Researcher: The target is a bacterial cytidine deaminase, an enzyme that converts cytidine to uridine. The binder is a nanobody of 122 residues, and I number both chains sequentially from their first residue.
Target sequence: MHNAAVVGPERAMRAAREAAGRAYAPYSGFRVGAALVTGDGALYSGCNVENASYGLSVCAERNAVGAMVLGGGDRRIEFVAVHSPRAAPCLPCGACRQVLREFGCRAVIVEEGGALRAYPFEEILPNAFGPEDL
Starting nanobody: QVQLVESGGGLVQAGGSLRLSCAASGLRLILWAPGWFRQAPGKEREFVAAIDSEGSTNYADSVKGRFTISRDNSKNTQYLQMNSLKPEDTAVYYCAAAADLSGGRASDVTYWGQGTQVTVSS

Here is the predicted structure of the unmutated complex.
């Protein structure tokens, strides 16, 4: 019965699963949820939102980043949990990797072999262009 | 850059105690599942202890009751208190961080420290 709880990988993955269940994916059926945790421990979720014009679809990770920025707090991503009921592991697409990089994402957490696995972000997007290159 | 830096290793007589520290930078340990592994000469790296983000602890059977893992969130540091040390506890001790160490597998570790030597003389 304690509630000073920090949002760790397990809680983030539960939020990602819940978000995936709310996805709008009528065209592909491929539902994805993402939950990111900032350096101050806050949690932000997103799910994918498809469009009939596929180029207008928005990934779960990008929607979670939008929620984070709107929330007005810490914007440094400690990790992001990504879930799909149709794929394990479910890793971010290239565009989402670049968006996560913008906010210093440390790691991506996925389900693999029935357990949680964290990939350091530099394994996900090595040698990336970032704000420091401007 | 994530860094895990161990300290507190050394030589101790059997029955003695040591406290290992692992200071983290580049990640917030309270948001992760930190732990300790050890490796004796000629053996594979084995699980010692872990504490998850909710504060639940897990220990290898060989150290249960003698070792205690803890953390200090204000210092972004985890600790391993080792009591009643035996010669078979002699090893290099590695700080680790992962999303989940409940399985006790080295393959689940995301970040490793460089290790600190503990030597228990009889």
């Amino acid at each position: 019965m304690h509630n000073a709880a920090v949002v760790g990988p397990e809680r983030a993955m539960r939020a990602a699963r819940e978000a995936a269940g709310r996805a709008y994916a009528p065209y592909s059926g491929f539902r994805v949820g993402a939950a990111l945790v900032t350096g101050d421990g806050a949690l932000y979720s997103g799910c994918n939102v498809e469009n009939a014009s596929y180029g207008l679809s928005v990934c779960a990770e990008r929607n979670a980043v939008g929620a984070m920025v709107l929330g007005g707090g810490d914007r440094r991503i400690e990790f992001v949990a990504v879930h799909s009921p149709r794929a394990a592991p479910c890793l971010p697409c290239g565009a989402c990797r670049q968006v996560l990089r913008e906010f210093g994402c440390r790691a991506v957490i996925v389900e693999e072999g029935g357990a949680l696995r964290a990939y350091p972000f530099e394994e996900i997007l090595p040698n990336a262009f970032g704000p420091e290159d401007l | 850059q994530v860094q895990l830096v161990e300290s507190g290793g050394g030589l101790v007589q059997a029955g003695g105690s040591l406290r290992l520290s692992c200071a983290a930078s580049g990640l917030r340990l309270i948001l992760w599942a930190p732990g300790w592994f050890r490796q004796a000469p000629g053996k594979e790296r084995e699980f010692v202890a872990a504490i998850d983000s909710e504060g639940s602890t897990n220990y290898a059977d060989s150290v249960k009751g003698r070792f205690t893992i803890s953390r200090d969130n204000s210092k972004n540091t985890q600790y391993l208190q080792m009591n009643s040390l035996k010669p078979e506890d002699t090893a290099v001790y590695y700080c680790a961080a992962a999303a989940d160490l409940s399985g006790g597998r080295a393959s689940d570790v995301t970040y490793w420290g460089q290790g600190t030597q503990v030597t228990v003389s009889s």
What does the binding site look like?

Modeller: It is a mostly greasy patch with charges around it. Strands supply Val37, Thr38, Gly41, Glu78, Phe79, Ala107, Ile109 and the run from Leu116 to Pro120; loops add Val6 to Gly8, Gly39, Asp40, Arg76 and Arg106; Pro9 sits on a helix. In the starting model, the binder's CDR1 and CDR3 do most of the touching. Every structure and every verdict on binding here is a model's prediction; no assay stands behind them.

Researcher: Start in CDR2, with valine in place of Ser53. The serine only grazes the target's Gly8 and Pro9. Thinking about that swap for the binder: worth it?

Modeller: Probably not; binding is predicted to fall, and by a lot. The model no longer places the variant confidently, so there are no new contacts to read. Valine is bulkier and can't hydrogen-bond through its side chain, which may not suit this spot, but the contacts don't settle it. The baseline keeps Ser53.

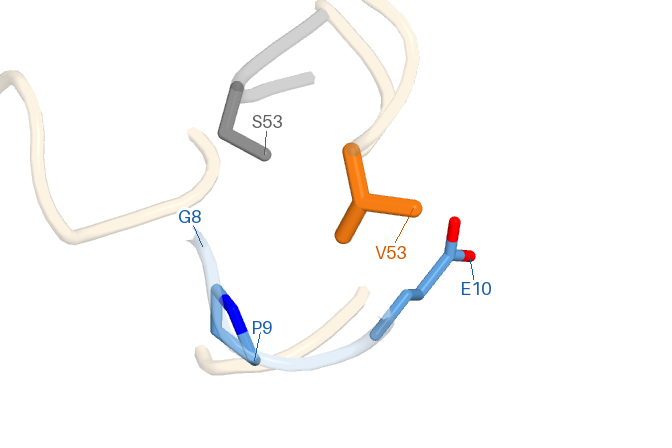
Valine in place of Ser53, laid onto the earlier design's pose, with the old side chain gray, the new one orange and the target's Gly8, Pro9 and Glu10 blue. Only one of the repeated predictions is pictured each time, with dashes for its possible hydrogen bonds; the text goes by what most predictions agree on, which may be fewer bonds.

Researcher: Next, CDR3: phenylalanine in place of Tyr111, whose ring rests against the target's Pro120. Would you tell me whether this variant is a gain or a loss for binding, in your view?

Modeller: Seemingly a gain, on the prediction. Phe111 still rests against Pro120, so the swap removes a hydroxyl and keeps the aromatic ring. Perhaps that polar group was a cost beside a greasy proline. Elsewhere, the binder's Trp32 now also lies against Glu78, and its Asp100 is no longer close to the like-charged Glu10. Phe111 joins the baseline.

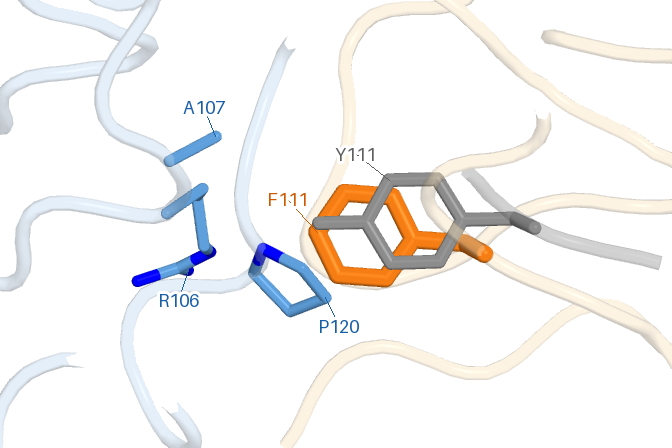
Phenylalanine in place of Tyr111, near the target's Arg106, Ala107 and Pro120.

Researcher: In CDR1, consider serine in place of Arg28. The arginine side chain hydrogen-bonds to the backbone of the target's Gly39 and lies against Gly39 and Glu78, while its own backbone hydrogen-bonds to Glu78. What does the swap do to the strength of the complex?

Modeller: It is predicted to weaken it. Ser28 keeps both hydrogen bonds but loses the side-chain contact with Gly39 and Glu78. Leu31 picks up a touch on Gly39, apparently not enough to compensate. Serine is smaller and uncharged, so it probably offers less to the acidic Glu78. Arg28 stays.

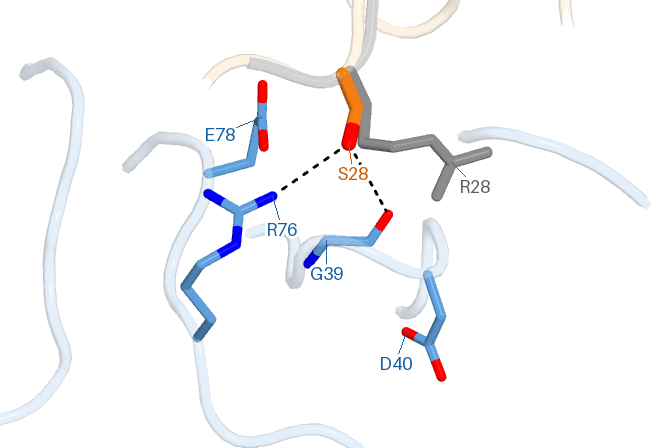
Serine in place of Arg28, near the target's Gly39, Asp40, Arg76 and Glu78.

Researcher: Glycine in place of Asp108, in CDR3. The aspartate has no steady contact with the target. Is this binder a worse binder after the swap than the baseline is?

Modeller: No, it is predicted to bind about the same. Gly108 just brushes the target's Arg117. Around it, Trp32 loses its contact with Glu78, and the binder's Glu54 comes near the like-charged Glu10. With no steady contact to lose at 108, a flat result is unsurprising. The baseline is unchanged and keeps Asp108.

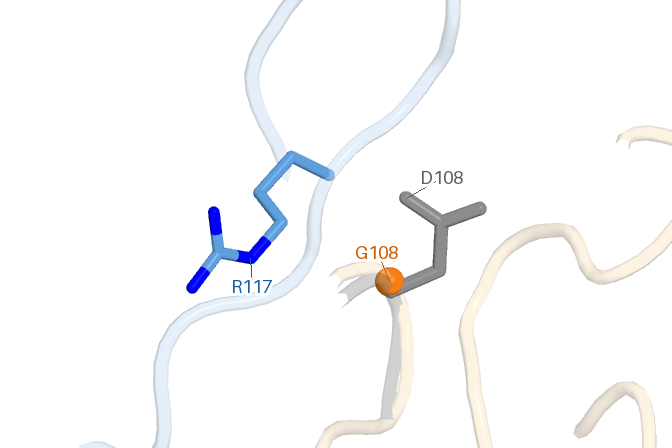
Glycine in place of Asp108, near the target's Arg117.

Researcher: Lysine in place of Leu27, a CDR1 residue that lies against the target's Arg106. Keep or toss, binding-wise?

Modeller: Toss; the model expects binding to worsen badly. Lys27 finds no steady partner, plausibly because its positive charge is unwelcome near Arg106. The backbone bond from Arg28 to Glu78 goes too, as does Trp32's contact with Glu78. There are new contacts, including a salt bridge from the binder's Glu54 to the target's Arg14, but they don't rescue the prediction. Leu27 stays.

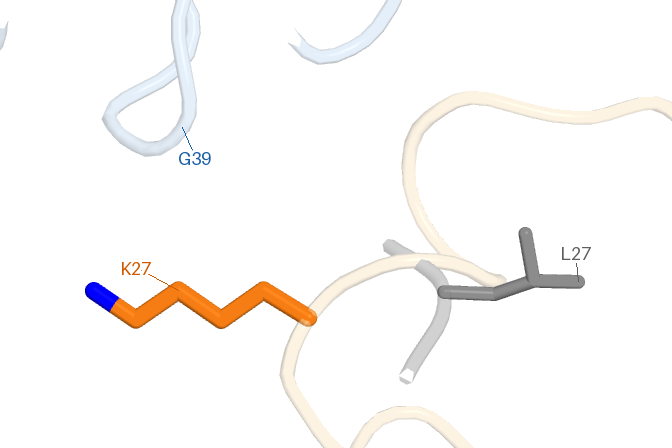
Lysine in place of Leu27, with the old binder laid onto the new pose and the target's Gly39 drawn.

Researcher: Arginine in place of Ile30, also in CDR1. The isoleucine sits against the target's Val6. Worth it?

Modeller: Probably, yes. A gain in binding is predicted. Arg30 gives up Val6 and hydrogen-bonds to the backbone of Asp40 instead. A long, positively charged side chain plausibly suits the neighborhood of an aspartate. Arg30 joins Phe111 in the baseline.

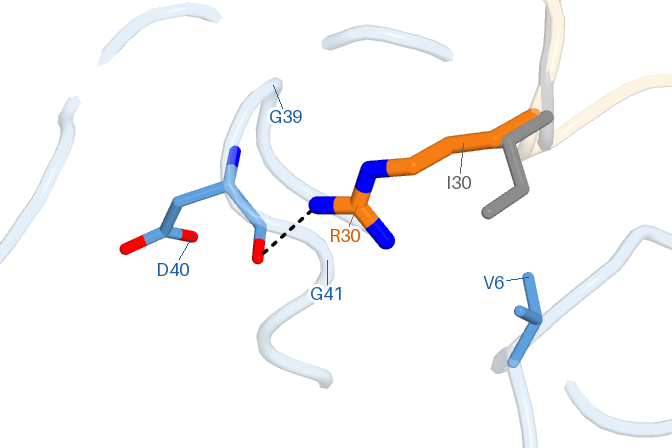
Arginine in place of Ile30, near the target's Val6, Gly39, Asp40 and Gly41.

Researcher: Now four swaps at once: isoleucine in place of Leu27, glutamate in place of Leu31, alanine in place of Ser53 and tryptophan in place of Ser107. Leu31 is the main contact, against the target's Val37, Gly39, Gly41 and Glu78. Leu27 lightly touches Glu78 and Arg106, Ser53 grazes Val6 and Gly8, and Ser107 grazes Arg117. Gain or loss?

Modeller: Seemingly a loss, and a large one by the prediction. The variant has no trustworthy pose, so its contacts can't be read. Glutamate at 31 would put a negative charge beside Glu78, a likely problem, but the four swaps can't be separated. None is carried forward.

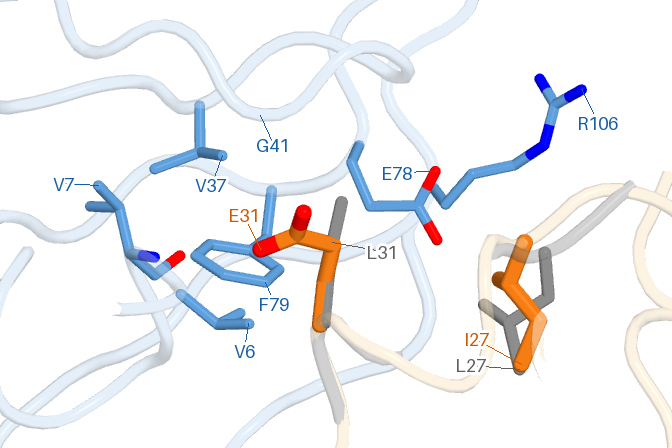
Glutamate in place of Leu31 and isoleucine in place of Leu27, laid onto the earlier design's pose, near target residues including Val37, Gly41, Glu78 and Arg106.

Researcher: Another set of four: aspartate in place of Arg30, phenylalanine in place of Ser107, histidine in place of Thr110 and leucine in place of Phe111. Arg30 bonds to the backbone of Asp40, and Ser107 grazes Arg117. Thr110 hydrogen-bonds to the backbone of Ala118 and touches Ala118 and Pro120; Phe111 covers Pro120. What does this do to the strength of the complex?

Modeller: It weakens it severely, according to the model, and again no pose is reliable enough to interpret. Aspartate at 30 would bring like charge toward Asp40, which may contribute, though no single swap can be blamed. The baseline stands.

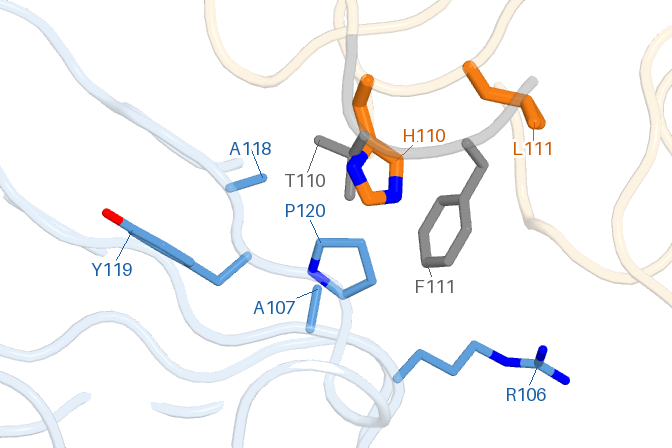
Histidine in place of Thr110 and leucine in place of Phe111, near the target's Arg106, Ala107, Ala118, Tyr119 and Pro120.

Researcher: Four more: isoleucine in place of Arg30, tyrosine in place of Leu31, threonine in place of Asp100 and tyrosine in place of Phe111. Arg30, Leu31 and Phe111 have the contacts already described; Asp100 has no steady one. Is this a worse binder than the baseline?

Modeller: Yes, it is predicted to bind much worse, despite several new contacts. Ile30 returns to Val6, and Tyr111 still meets Pro120. Tyr31 touches Val6, Gly41 and Glu78 and hydrogen-bonds to the backbones of Gly39 and Gly41, while Thr100 bonds to Glu10 and touches Leu116. However, Trp32 loses both its hydrogen bond to Glu78 and its contact there. Two of the swaps also undo earlier predicted gains, which fits the drop, though the shares of Tyr31 and Thr100 remain unknown.

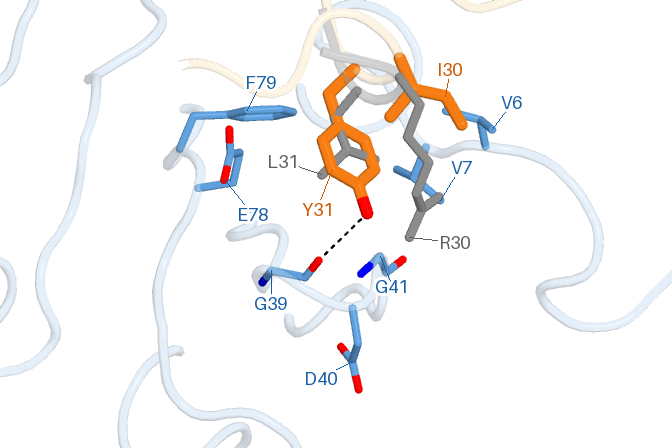
Tyrosine in place of Leu31 and isoleucine in place of Arg30, near target residues including Val6, Gly39, Asp40, Gly41 and Glu78.

Researcher: Arginine in place of Leu31, on its own. The leucine still sits against Val37, Gly39, Gly41 and Glu78. Keep or toss?

Modeller: Toss; a large loss of binding is predicted. The model can't settle on a pose. Glu78 might seem to invite a positive charge, but Leu31 also faces Val37 and the glycines, where a long charged chain is probably a poor match. Leu31 stays.

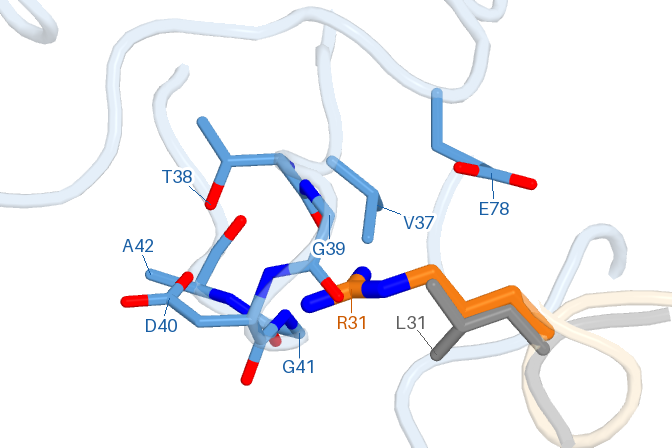
Arginine in place of Leu31, laid onto the earlier design's pose, near target residues including Val37, Gly39, Gly41 and Glu78.

Researcher: Glutamine in place of Ala99, in CDR3. The alanine sits against the target's Pro9. Worth it?

Modeller: Probably not; binding is predicted to fall sharply. Gln99 touches more, reaching Phe79 and Ile109 as well as Pro9. Yet Leu31 loses Val37 and Gly41, and Trp32 loses its contact with Glu78. The larger, polar side chain seems to displace better-placed neighbors. Ala99 stays.

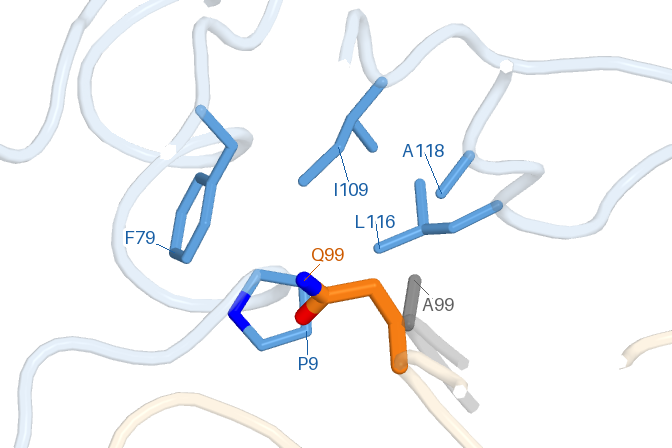
Glutamine in place of Ala99, near the target's Pro9, Phe79, Ile109, Leu116 and Ala118.

Researcher: Four together: asparagine in place of Leu27, serine in place of Leu31, methionine in place of Ala99 and phenylalanine in place of Thr110. The old residues touch, in order, Arg106 and Glu78; the Val37 to Glu78 pocket; Pro9; and Ala118 with Pro120. Gain or loss?

Modeller: Seemingly a loss, again a large one in the prediction, with no dependable pose. Both CDR1 swaps trade a greasy side chain for a small polar one, which may hurt, but the set doesn't say which swap matters most. Nothing carries forward.

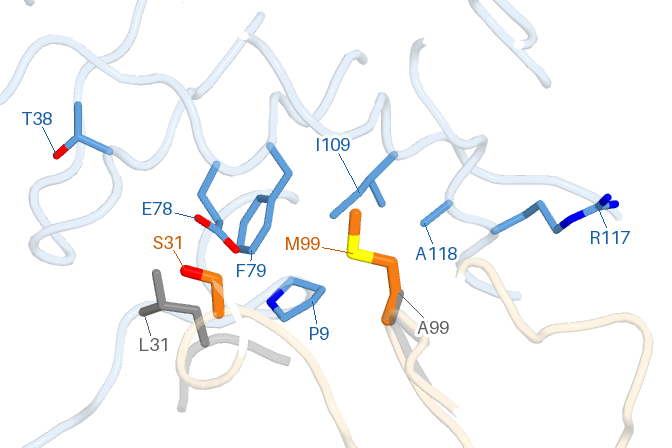
Serine in place of Leu31 and methionine in place of Ala99, laid onto the earlier design's pose, near target residues including Pro9, Glu78, Phe79 and Ile109.

Researcher: Threonine in place of Arg28, valine in place of Pro34, glutamate in place of Asp52 and threonine in place of Ser56. Arg28 has its bonds to Gly39 and Glu78; the other three lack steady target contacts. What does this do to the strength of the complex?

Modeller: It is predicted to strengthen it. Thr28 keeps the bond to Gly39's backbone and its own backbone bond to Glu78, and its side chain adds a hydrogen bond to Glu78. That may help, but the other three still touch nothing steadily, and their share can't be isolated. All four swaps enter the baseline.

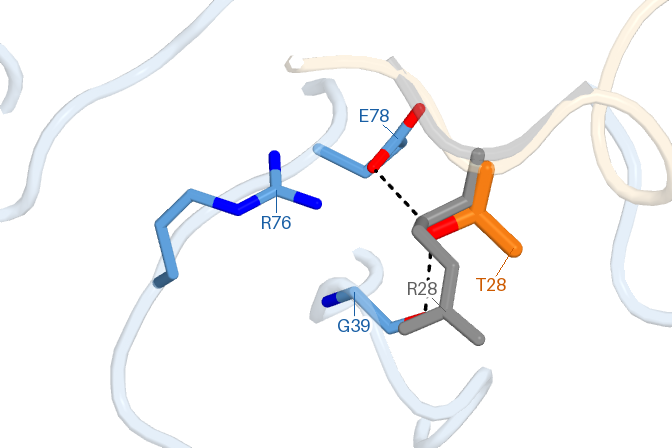
Threonine in place of Arg28, near the target's Gly39, Arg76 and Glu78.

Researcher: Threonine in place of Leu27, which rests against Arg106. Is this a worse binder than the baseline?

Modeller: Yes, much worse, by the prediction. Thr27 hydrogen-bonds to Glu78 but gives up Arg106. Leu31 loses Gly41, and Trp32 loses both its bond to Glu78 and its contact there. A shorter, polar side chain seems unable to replace leucine's greasy bulk. Leu27 stays.

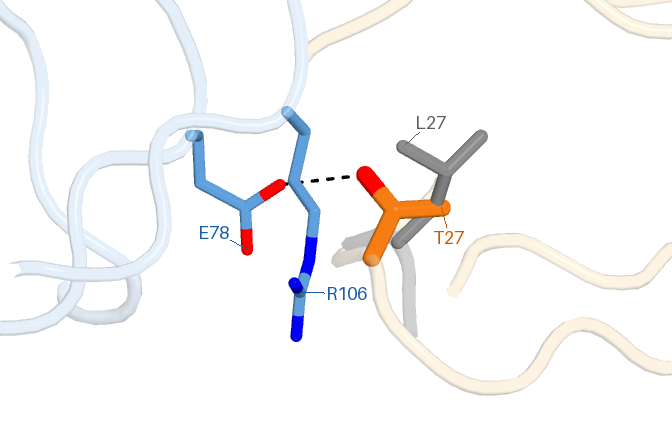
Threonine in place of Leu27, near the target's Glu78 and Arg106.

Researcher: Valine in place of Leu31, which now touches Val37, Gly41, Glu78 and Phe79. Keep or toss?

Modeller: Toss; binding is predicted to worsen, though less drastically than with arginine there. Val31 holds on to Glu78 and Phe79 but loses Val37 and Gly41. It is greasy but shorter, so it probably fills less of the space. Leu31 stays.

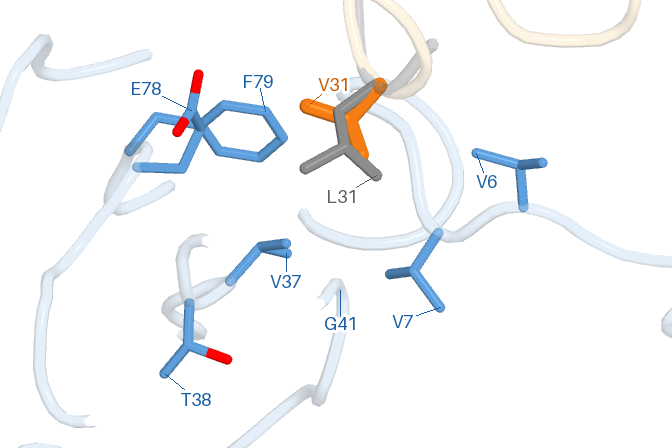
Valine in place of Leu31, near target residues including Val37, Gly41, Glu78 and Phe79.

Researcher: Which design finishes best?

Modeller: The one carrying Thr28, Arg30, Val34, Glu52, Thr56 and Phe111. It is predicted to bind far better than the start, with a confidently modelled interface.
Final nanobody: QVQLVESGGGLVQAGGSLRLSCAASGLTLRLWAVGWFRQAPGKEREFVAAIESEGTTNYADSVKGRFTISRDNSKNTQYLQMNSLKPEDTAVYYCAAAADLSGGRASDVTFWGQGTQVTVSS

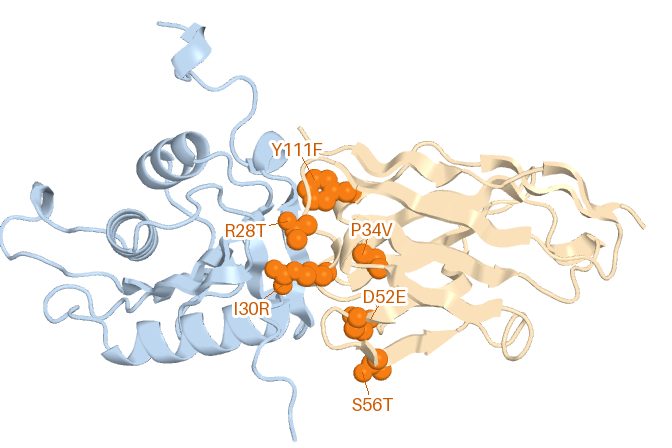
The whole final complex, with the target pale blue, the binder pale orange and the side chains that differ from the start shown as orange spheres.

Researcher: So what does this target want from a binder?

Modeller: The predictions favor a greasy CDR1 core with polar contacts beside it. Keep leucine at 27, against Arg106: lysine and threonine each cost a lot alone. Keep leucine at 31 too, since even valine loses ground and arginine loses far more. Trp32 meets Glu78, Phe79, Ala107 and Ala118 in the final model, but no swap tests it directly.

At 28, favor a side chain that bonds to both Gly39's backbone and Glu78, as threonine does, remembering that it arrived with three other swaps. At 30, arginine beats isoleucine by reaching Asp40's backbone; aspartate appears only in a failed set.

In CDR3, keep residue 99 small, as glutamine there is costly. Phenylalanine is favored over tyrosine at 111, against Pro120. Thr110 bonds to Ala118's backbone and is worth keeping, though its replacements were only tried in sets. Position 108 looks tolerant of glycine. In CDR2, avoid valine at 53. Above all, don't count contacts alone: several variants gain new ones and are still predicted to bind much worse.